Designing a minibinder against a HicB-like antitoxin

The target is a HicB-like antitoxin domain-containing protein from Bacillota.

Target sequence: MRKLTYLAVFEPTETGYSVYFPDLPGCVSYGEDYEEAQKQAAEALGLHVYGMEKDGDEIPIPSKVPQVDPKTASGYLVSPVTVFPDLVRNELDNRAVKTNLTIPAWLKELAEAQGVNYSKVFQAALMDYLGISQTPRQKP

Starting binder: SLKERIYRAIIELIDYVLENHDDPVVKRYAKRVKNMIKGNLPEAQLKRVGRDIIQYLERKYPDDPEIQELIEELEELLQ

Here is the predicted structure of the unmutated complex.
């Protein structure tokens, strides 16, 4: 599975953090605190790479040393952000693949008694094990 | 002021894209930029956003003459 990691620059502002990727002009995001800014940066990166690949554009090679804009606000942070382009494409294209699983009978009986959705539990557990942030479609 | 002129040039470019192009990736990008610059960014950060959007839109829409014209106007302000 393809994995790409790009360095992101997190600039403090009065209201939060502005984020840009030196290797990916136009890939920008914002968050009111570091946690939100990092989450938004990961989403922005995934969407940016997806769009480039969909259009057949050349994906820049990640730099090993951050090329920080000299006018970046003092107190900035540099953090790697990872994307799995094939996973993003599958999510955006809404592809699902059947997987067969075998579990002990006693566990199946307990799960059925509670009305467990095996697909949701499995996907969440697998994403957690792999260290992948989940981007669920939620209705408020 | 120069910052206000850059801001308006970016907004004009973004609004044109949102009104005239339907690519959902590009529209989400444009909305993210518009929301970010509403935060009264320092001039240096606003200039970086301007340079980045120019590179992005030149790649996405090299054949849209209105985008090219709006980009040229923004480029003059960023010098």
């Amino acid at each position: 599975m393809r994995k790409l990691t790009y360095l992101a620059v997190f600039e403090p502002t009065e209201t939060g953090y502005s984020v840009y990727f030196p290797d990916l002009p136009g890939c920008v995001s914002y968050g009111e605190d570091y946690e939100e800014a990092q989450k938004q940066a990961a989403e922005a990166l995934g969407l940016h790479v997806y769009g480039m690949e969909k259009d057949g554009d050349e994906i820049p090679i990640p730099s090993k040393v951050p090329q920080v804009d000299p006018k970046t606000a003092s107190g900035y942070l540099v953090s790697p952000v990872t994307v799995f382009p094939d996973l993003v494409r599958n999510e955006l294209d809404n592809r699902a693949v059947k997987t067969n699983l075998t579990i002990p009978a006693w566990l199946k009986e307990l799960a059925e008694a509670q009305g467990v959705n095996y697909s949701k539990v499995f996907q969440a557990a697998l994403m957690d094990y792999l260290g992948i942030s989940q981007t669920p479609r939620q209705k408020p | 002021s120069l910052k206000e002129r850059i801001y308006r040039a970016i907004i004009e470019l973004i609004d044109y894209v949102l009104e005239n192009h339907d690519d959902p990736v590009v529209k989400r990008y444009a909305k993210r930029v518009k929301n970010m610059i509403k935060g009264n960014l320092p001039e240096a950060q606003l200039k970086r956003v301007g340079r980045d959007i120019i590179q992005y839109l030149e790649r996405k829409y090299p054949d849209d003459p209105e985008i090219q014209e709006l980009i040229e106007e923004l480029e003059e302000l960023l010098q």

Every structure and binding outcome here is a computed prediction, and none comes from an experiment.

What happens when the starting binder takes p.Arg48Lys and p.Arg59Tyr in helix 3? The variant is predicted to bind worse and is dropped. Arg48 originally forms salt bridges with target Glu11 and Asp69, and Arg59 with target Asp57. The variant cannot be placed reliably, and neither swap can be blamed alone.

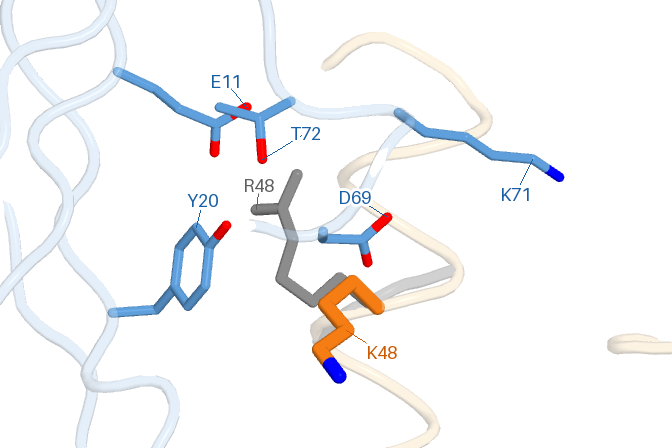
p.Arg48Lys is overlaid on the earlier pose near target Glu11, Tyr20 and Asp69, with the old side chain gray, the new one orange and target residues blue. The close-ups each come from a single predicted structure, whose polar contacts are dashed; the description keeps to bonds found in a majority of the models.

How does the starting binder fare with p.Arg28Leu and p.Gly39His in helix 2? Predicted binding is far better, making this variant the current lead. Leu28 keeps the arginine's contact with target Leu47, plausibly a better match for that nonpolar side chain. His39 reaches target Tyr30 and Glu32, where glycine had no lasting contact, and binder Gln45 gains a hydrogen bond to target Ser18. Either swap, or both, could be responsible.

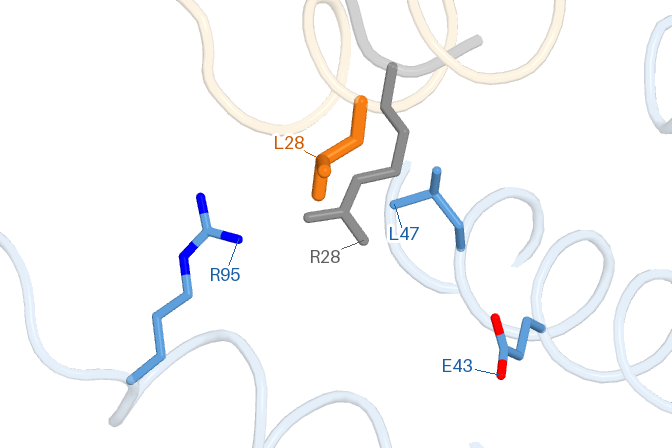
p.Arg28Leu is shown with target Glu43, Leu47 and Arg95.

What does p.Leu41Arg do in the loop between helices 2 and 3? It is predicted to bind worse, so leucine stays. Leu41 rests against target Tyr30, whereas arginine finds no steady partner and the binder sits differently. A compact nonpolar side chain probably suits this aromatic surface better.

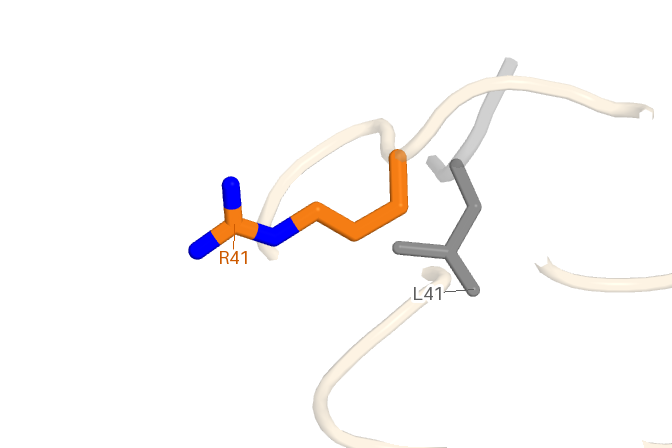
p.Leu41Arg is shown with no target residue close enough to draw.

And p.Pro24Met, early in helix 2? The model predicts far worse binding, and the current lead stands. Pro24 only grazes target Arg95, yet the methionine variant has no dependable pose. So faint a contact does not explain the loss.

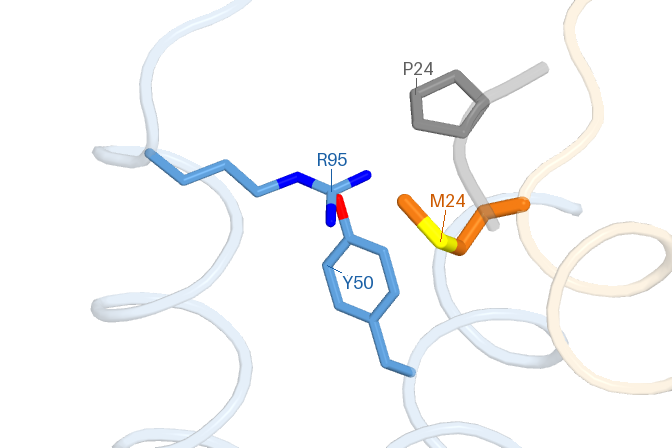
p.Pro24Met appears with target Tyr50 and Arg95.

What follows from p.Asp52Phe in helix 3? This variant is predicted to bind far better and becomes the current lead. Asp52 touches target Gly26 and hydrogen-bonds to its backbone, while phenylalanine spreads across target Tyr20, Pro25, Gly26 and Val28. Binder Tyr29 now supplies a hydrogen bond to that backbone. Covering this largely nonpolar patch with a ring is likely more favorable than burying a charge there.

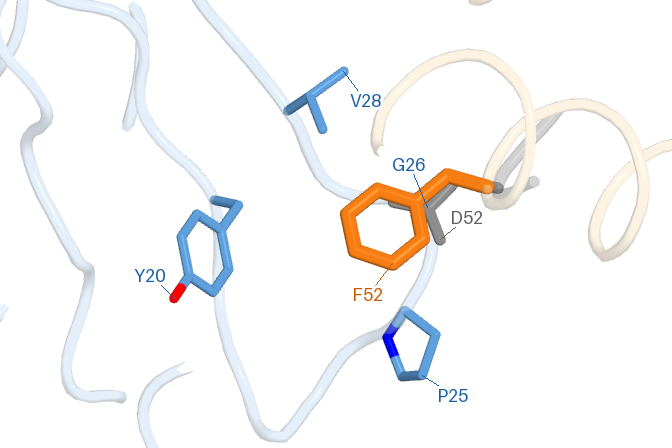
p.Asp52Phe is shown with target Tyr20, Pro25, Gly26 and Val28.

How does p.Pro24Arg fare in helix 2? Far worse binding is predicted, and the swap is set aside. Proline's light touch on target Arg95 gives way to a complex too uncertain to interpret, leaving the cause unclear.

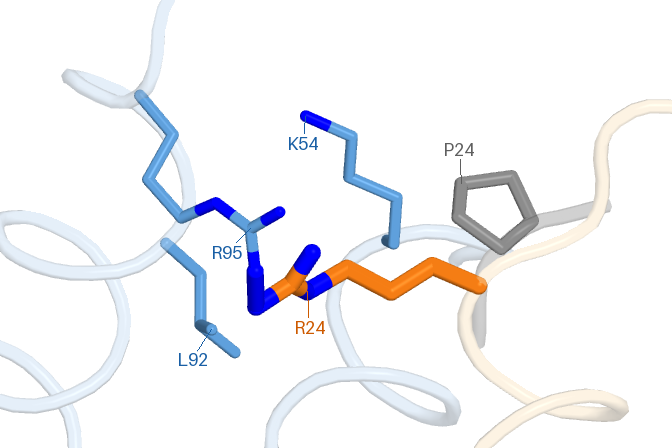
p.Pro24Arg appears with target Lys54, Leu92 and Arg95.

What about p.Leu28Phe in helix 2 with p.Lys60Glu in helix 3? The pair is predicted to bind far worse and is discarded. Phe28 still meets target Leu47, but Glu60 replaces a salt bridge to target Asp55 with two neighboring negative charges. Repulsion is a plausible cause, although the larger ring and rearranged contacts elsewhere may contribute.

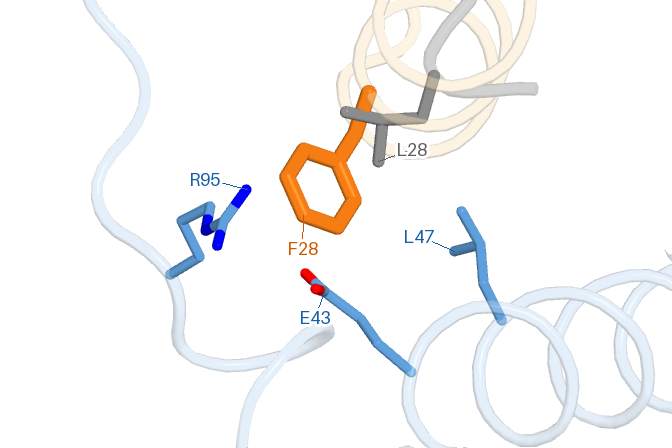
p.Leu28Phe is shown with target Glu43, Leu47 and Arg95.

What comes of p.Val25Phe, p.Tyr29Arg and p.Arg32Glu in helix 2, plus p.Gln55Arg in helix 3? Predicted binding is far worse, so none is kept. Phe25 adds target Gly51 and Leu92 to valine's contacts, Arg29 trades the Gly26 hydrogen bond for contact with target Leu47, and Arg55 loses a faint touch on target Pro25. Glu32 forfeits arginine's hydrogen bonds to target Gln40 and salt bridge to Glu43. That charge reversal is a likely culprit, though it is not tested alone.

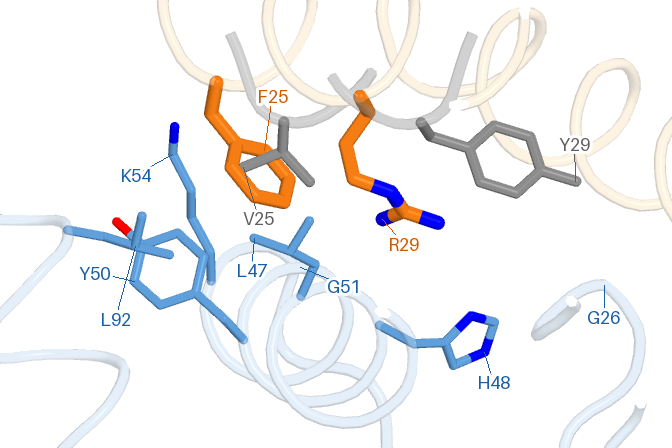
p.Val25Phe and p.Tyr29Arg appear with target Gly26, Leu47, Tyr50, Gly51 and Leu92.

What does p.Arg59Tyr do by itself in helix 3? The variant is predicted to bind about as well, and the current lead is retained. Tyrosine lies against target Asp57 and hydrogen-bonds to it, apparently making up for the lost salt bridge.

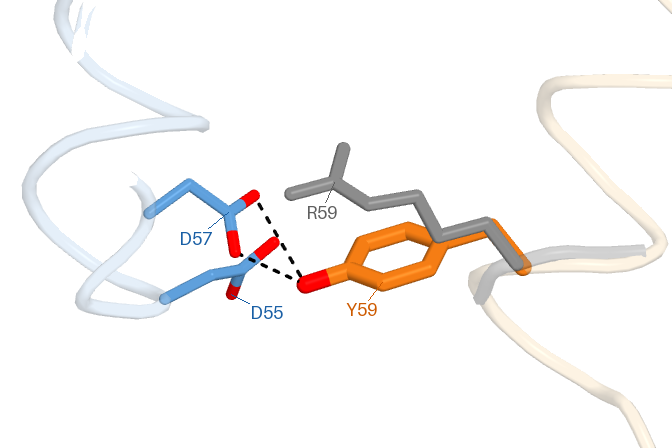
p.Arg59Tyr is shown with target Asp55 and Asp57.

How do p.Ala44Arg and p.Arg48Met work together in helix 3? They are predicted to bind far worse and are not adopted. Met48 keeps contact with target Tyr20 but loses the salt bridges to Glu11 and Asp69. Arg44 takes over both and engages target Lys71, which alanine only brushed. The same charge pairs, made from another position, seem to be no substitute.

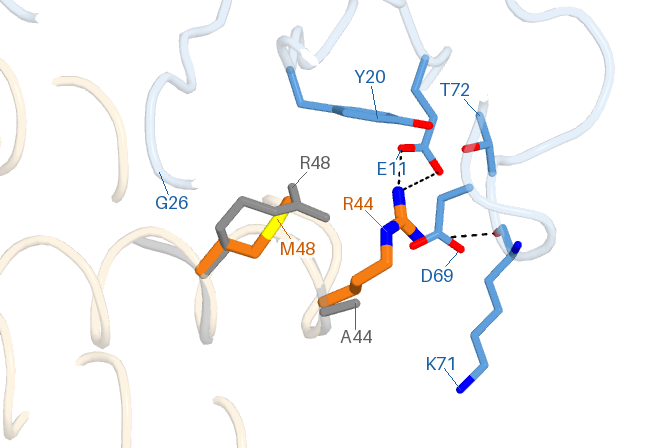
p.Arg48Met and p.Ala44Arg appear with target Glu11, Tyr20, Asp69 and Lys71.

What if p.Pro24Met and p.Leu28Phe in helix 2 join p.Ala44Leu and p.Arg48Met in helix 3? The prediction is far worse binding, leaving the current lead in place. No trustworthy pose emerges. Methionine cannot form Arg48's salt bridges, and p.Pro24Met has already fared poorly alone, so several causes are possible.

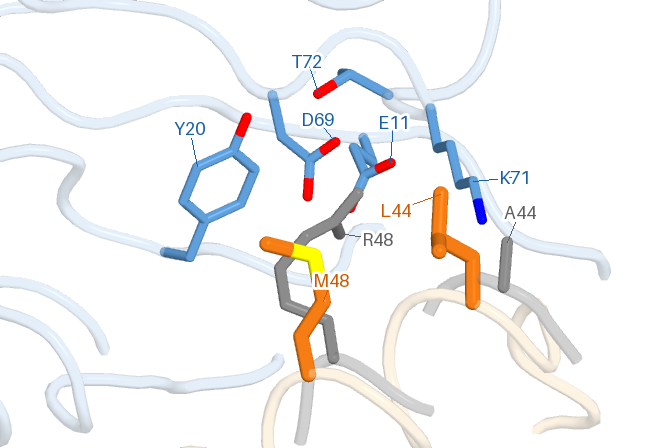
p.Arg48Met and p.Ala44Leu are overlaid on the earlier pose near target Glu11, Tyr20 and Asp69.

What results from p.Tyr29Thr and p.His39Trp in helix 2, p.Leu41Tyr in the loop and p.Arg48Tyr in helix 3? This variant is predicted to bind far worse and is dropped. The binder docks differently: positions 39 and 41 leave target Tyr30 for the area around Tyr50, and Tyr48 meets target Gln40 instead of the acidic pair. Thr29 lacks the Gly26 hydrogen bond. Losing several anchors at once may explain the move.

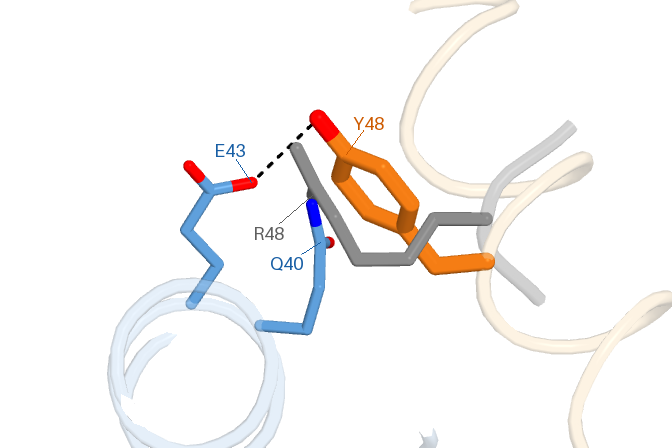
p.Arg48Tyr is shown with target Gln40 and Glu43.

How about p.Val33Ala in helix 2 with p.Phe52Arg in helix 3? Binding is predicted to be far worse, and both are rejected. Val33 only skims target Val28, whereas Phe52 covers the surrounding nonpolar patch. The variant's placement is uncertain, but a charge probably suits that patch poorly.

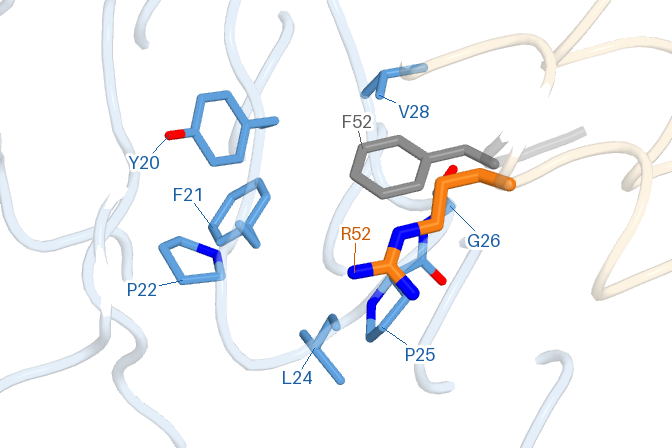
p.Phe52Arg is overlaid on the earlier pose near target Tyr20, Pro25, Gly26 and Val28.

What does p.Leu41Trp do in the loop? It is predicted to bind far worse, so Leu41 remains. No reliable pose is found. Tryptophan may be too bulky for the space leucine occupies against target Tyr30.

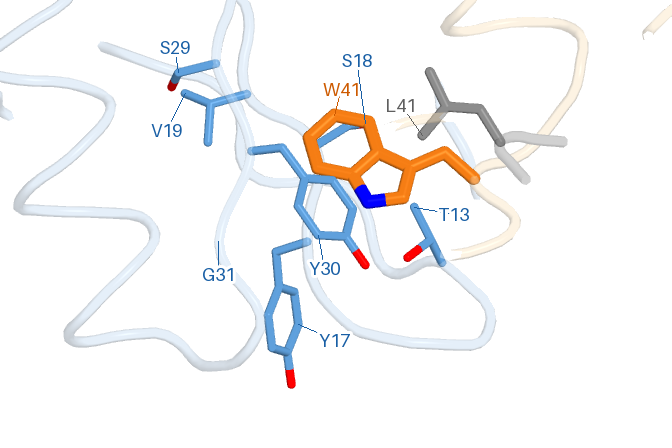
p.Leu41Trp is overlaid on the earlier pose near target Thr13, Ser18 and Tyr30.

And p.Tyr61Phe, in the loop after helix 3? The model predicts far worse binding, and tyrosine is kept. Neither residue steadily touches the target, though binder Met36 loses contact with target Ser18, and Phe52 with target Tyr20. Any effect of removing the hydroxyl is presumably indirect.

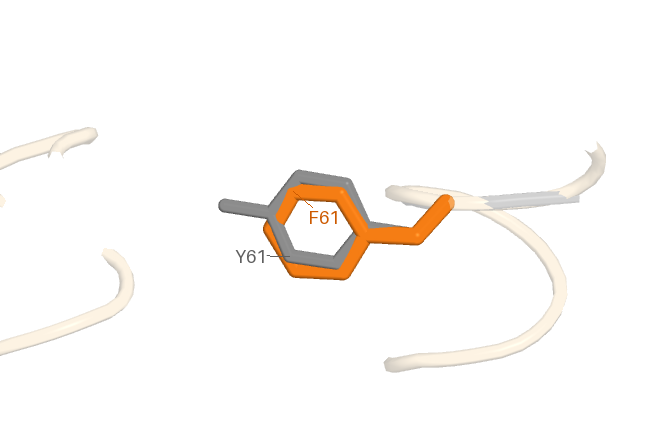
p.Tyr61Phe is shown with no target residue close enough to draw.

What happens with p.His39Lys in helix 2 and p.Phe52Tyr in helix 3? Predicted binding is essentially unchanged, as is the current lead. Lys39 keeps contact with target Tyr30 and adds a salt bridge to Glu32. Tyr52 still covers target Pro25, Gly26 and Val28 but misses Tyr20. Both swaps may be tolerated, or their effects may cancel.

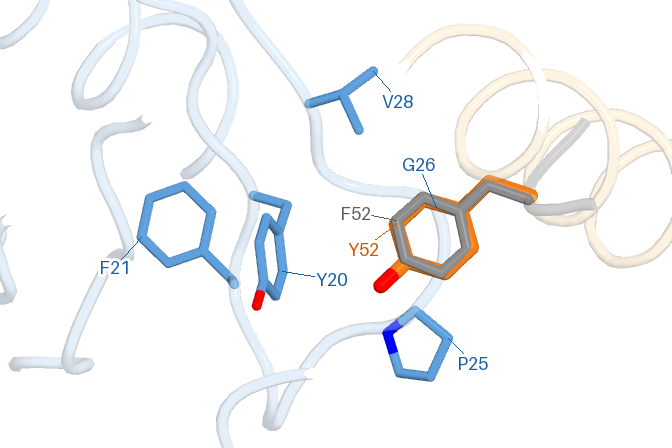
p.Phe52Tyr appears with target Tyr20, Pro25, Gly26 and Val28.

How does p.Arg48Lys fare alone in helix 3? It is predicted to bind far worse and is discarded. Lysine keeps the charge, yet the binder cannot be placed with confidence. Arginine's longer reach and broad guanidinium group are probably needed to bridge target Glu11 and Asp69 together.

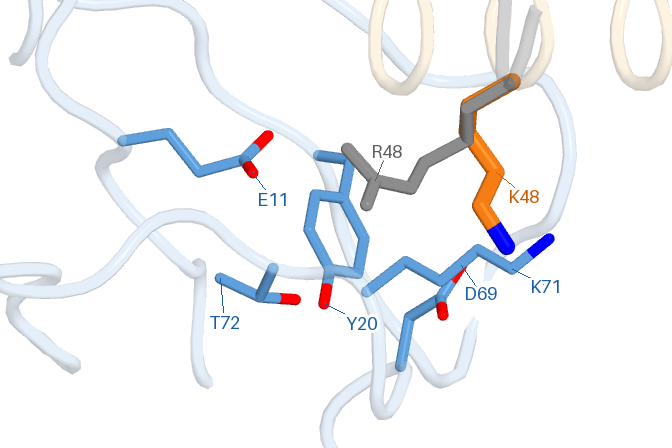
p.Arg48Lys is overlaid on the earlier pose near target Glu11, Tyr20 and Asp69.

What comes of p.Pro24Arg, p.Lys27Arg, p.Tyr29Arg and p.Val33Tyr, all in helix 2? The variant is predicted to bind better and becomes the current lead. Arg24 lies against target Leu92 and hydrogen-bonds to its backbone. Arg29 preserves the Gly26 hydrogen bond and adds contact with target Leu47. Tyr33 also bonds to the Gly26 backbone and settles against target Val28, which valine only grazed. Position 27 still has no steady partner. No single swap earns the credit, and since p.Pro24Arg fared poorly alone, its effect seems to depend on its neighbors.

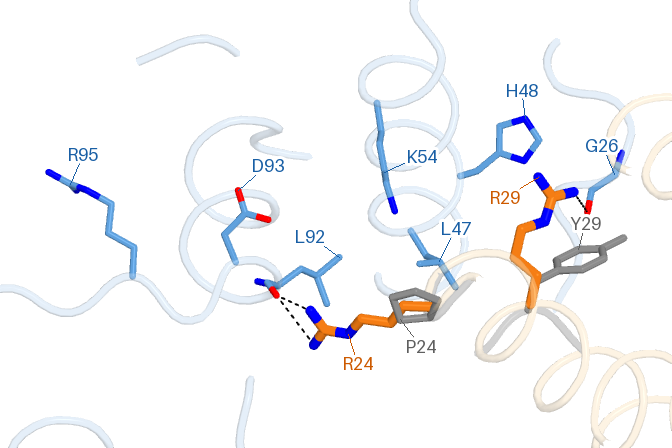
p.Tyr29Arg and p.Pro24Arg are shown with target Gly26, Leu47 and Leu92.

What does p.Gln55Arg do alone in helix 3? Predicted binding is about the same, so the current lead stays. Glutamine brushes target Pro25, while arginine makes no lasting contact. The pose shifts, with binder Arg24 gaining a salt bridge to target Asp93 and Arg48 losing one to target Glu11, changes that may offset each other.

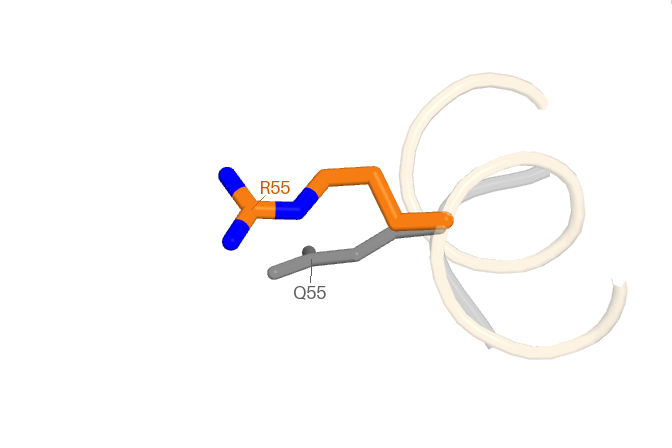
p.Gln55Arg is shown with no target residue close enough to draw.

The best design carries p.Pro24Arg, p.Lys27Arg, p.Arg28Leu, p.Tyr29Arg, p.Val33Tyr, p.Gly39His and p.Asp52Phe. It is predicted to bind far better than the starting binder, with a confidently modelled interface.

Final binder: SLKERIYRAIIELIDYVLENHDDRVVRLRAKRYKNMIKHNLPEAQLKRVGRFIIQYLERKYPDDPEIQELIEELEELLQ

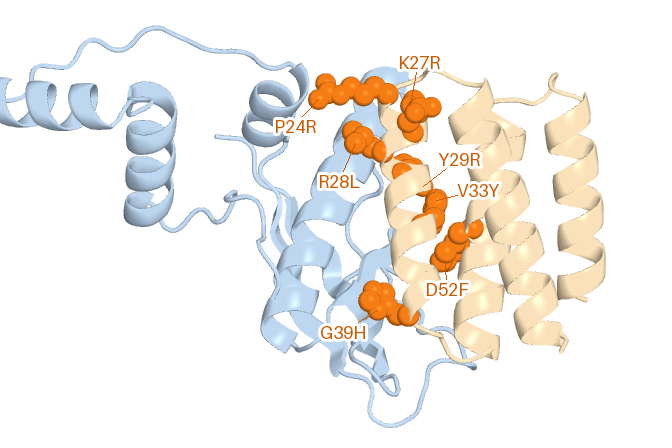
The final complex shows the target in pale blue, the binder in pale orange and side chains that differ from the start as orange spheres.

The predictions favor an aromatic ring at binder position 52 over target Pro25, Gly26 and Val28, and arginine specifically at 48 between target Glu11 and Asp69. They favor leucine at 41 against target Tyr30, beside binder Met36 and His39. With support only from combined swaps, they also favor Leu28 on target Leu47, hydrogen-bond donors at 29 and 33 for the target's Gly26 backbone, and positive charges at 32 and 60 facing target Glu43 and Asp55. Positions 55 and 59 appear more forgiving. The predictions argue against a charge at 52, arginine or tryptophan at 41, acids facing the target's acids, removing Tyr61's hydroxyl, and replacing Pro24 on its own.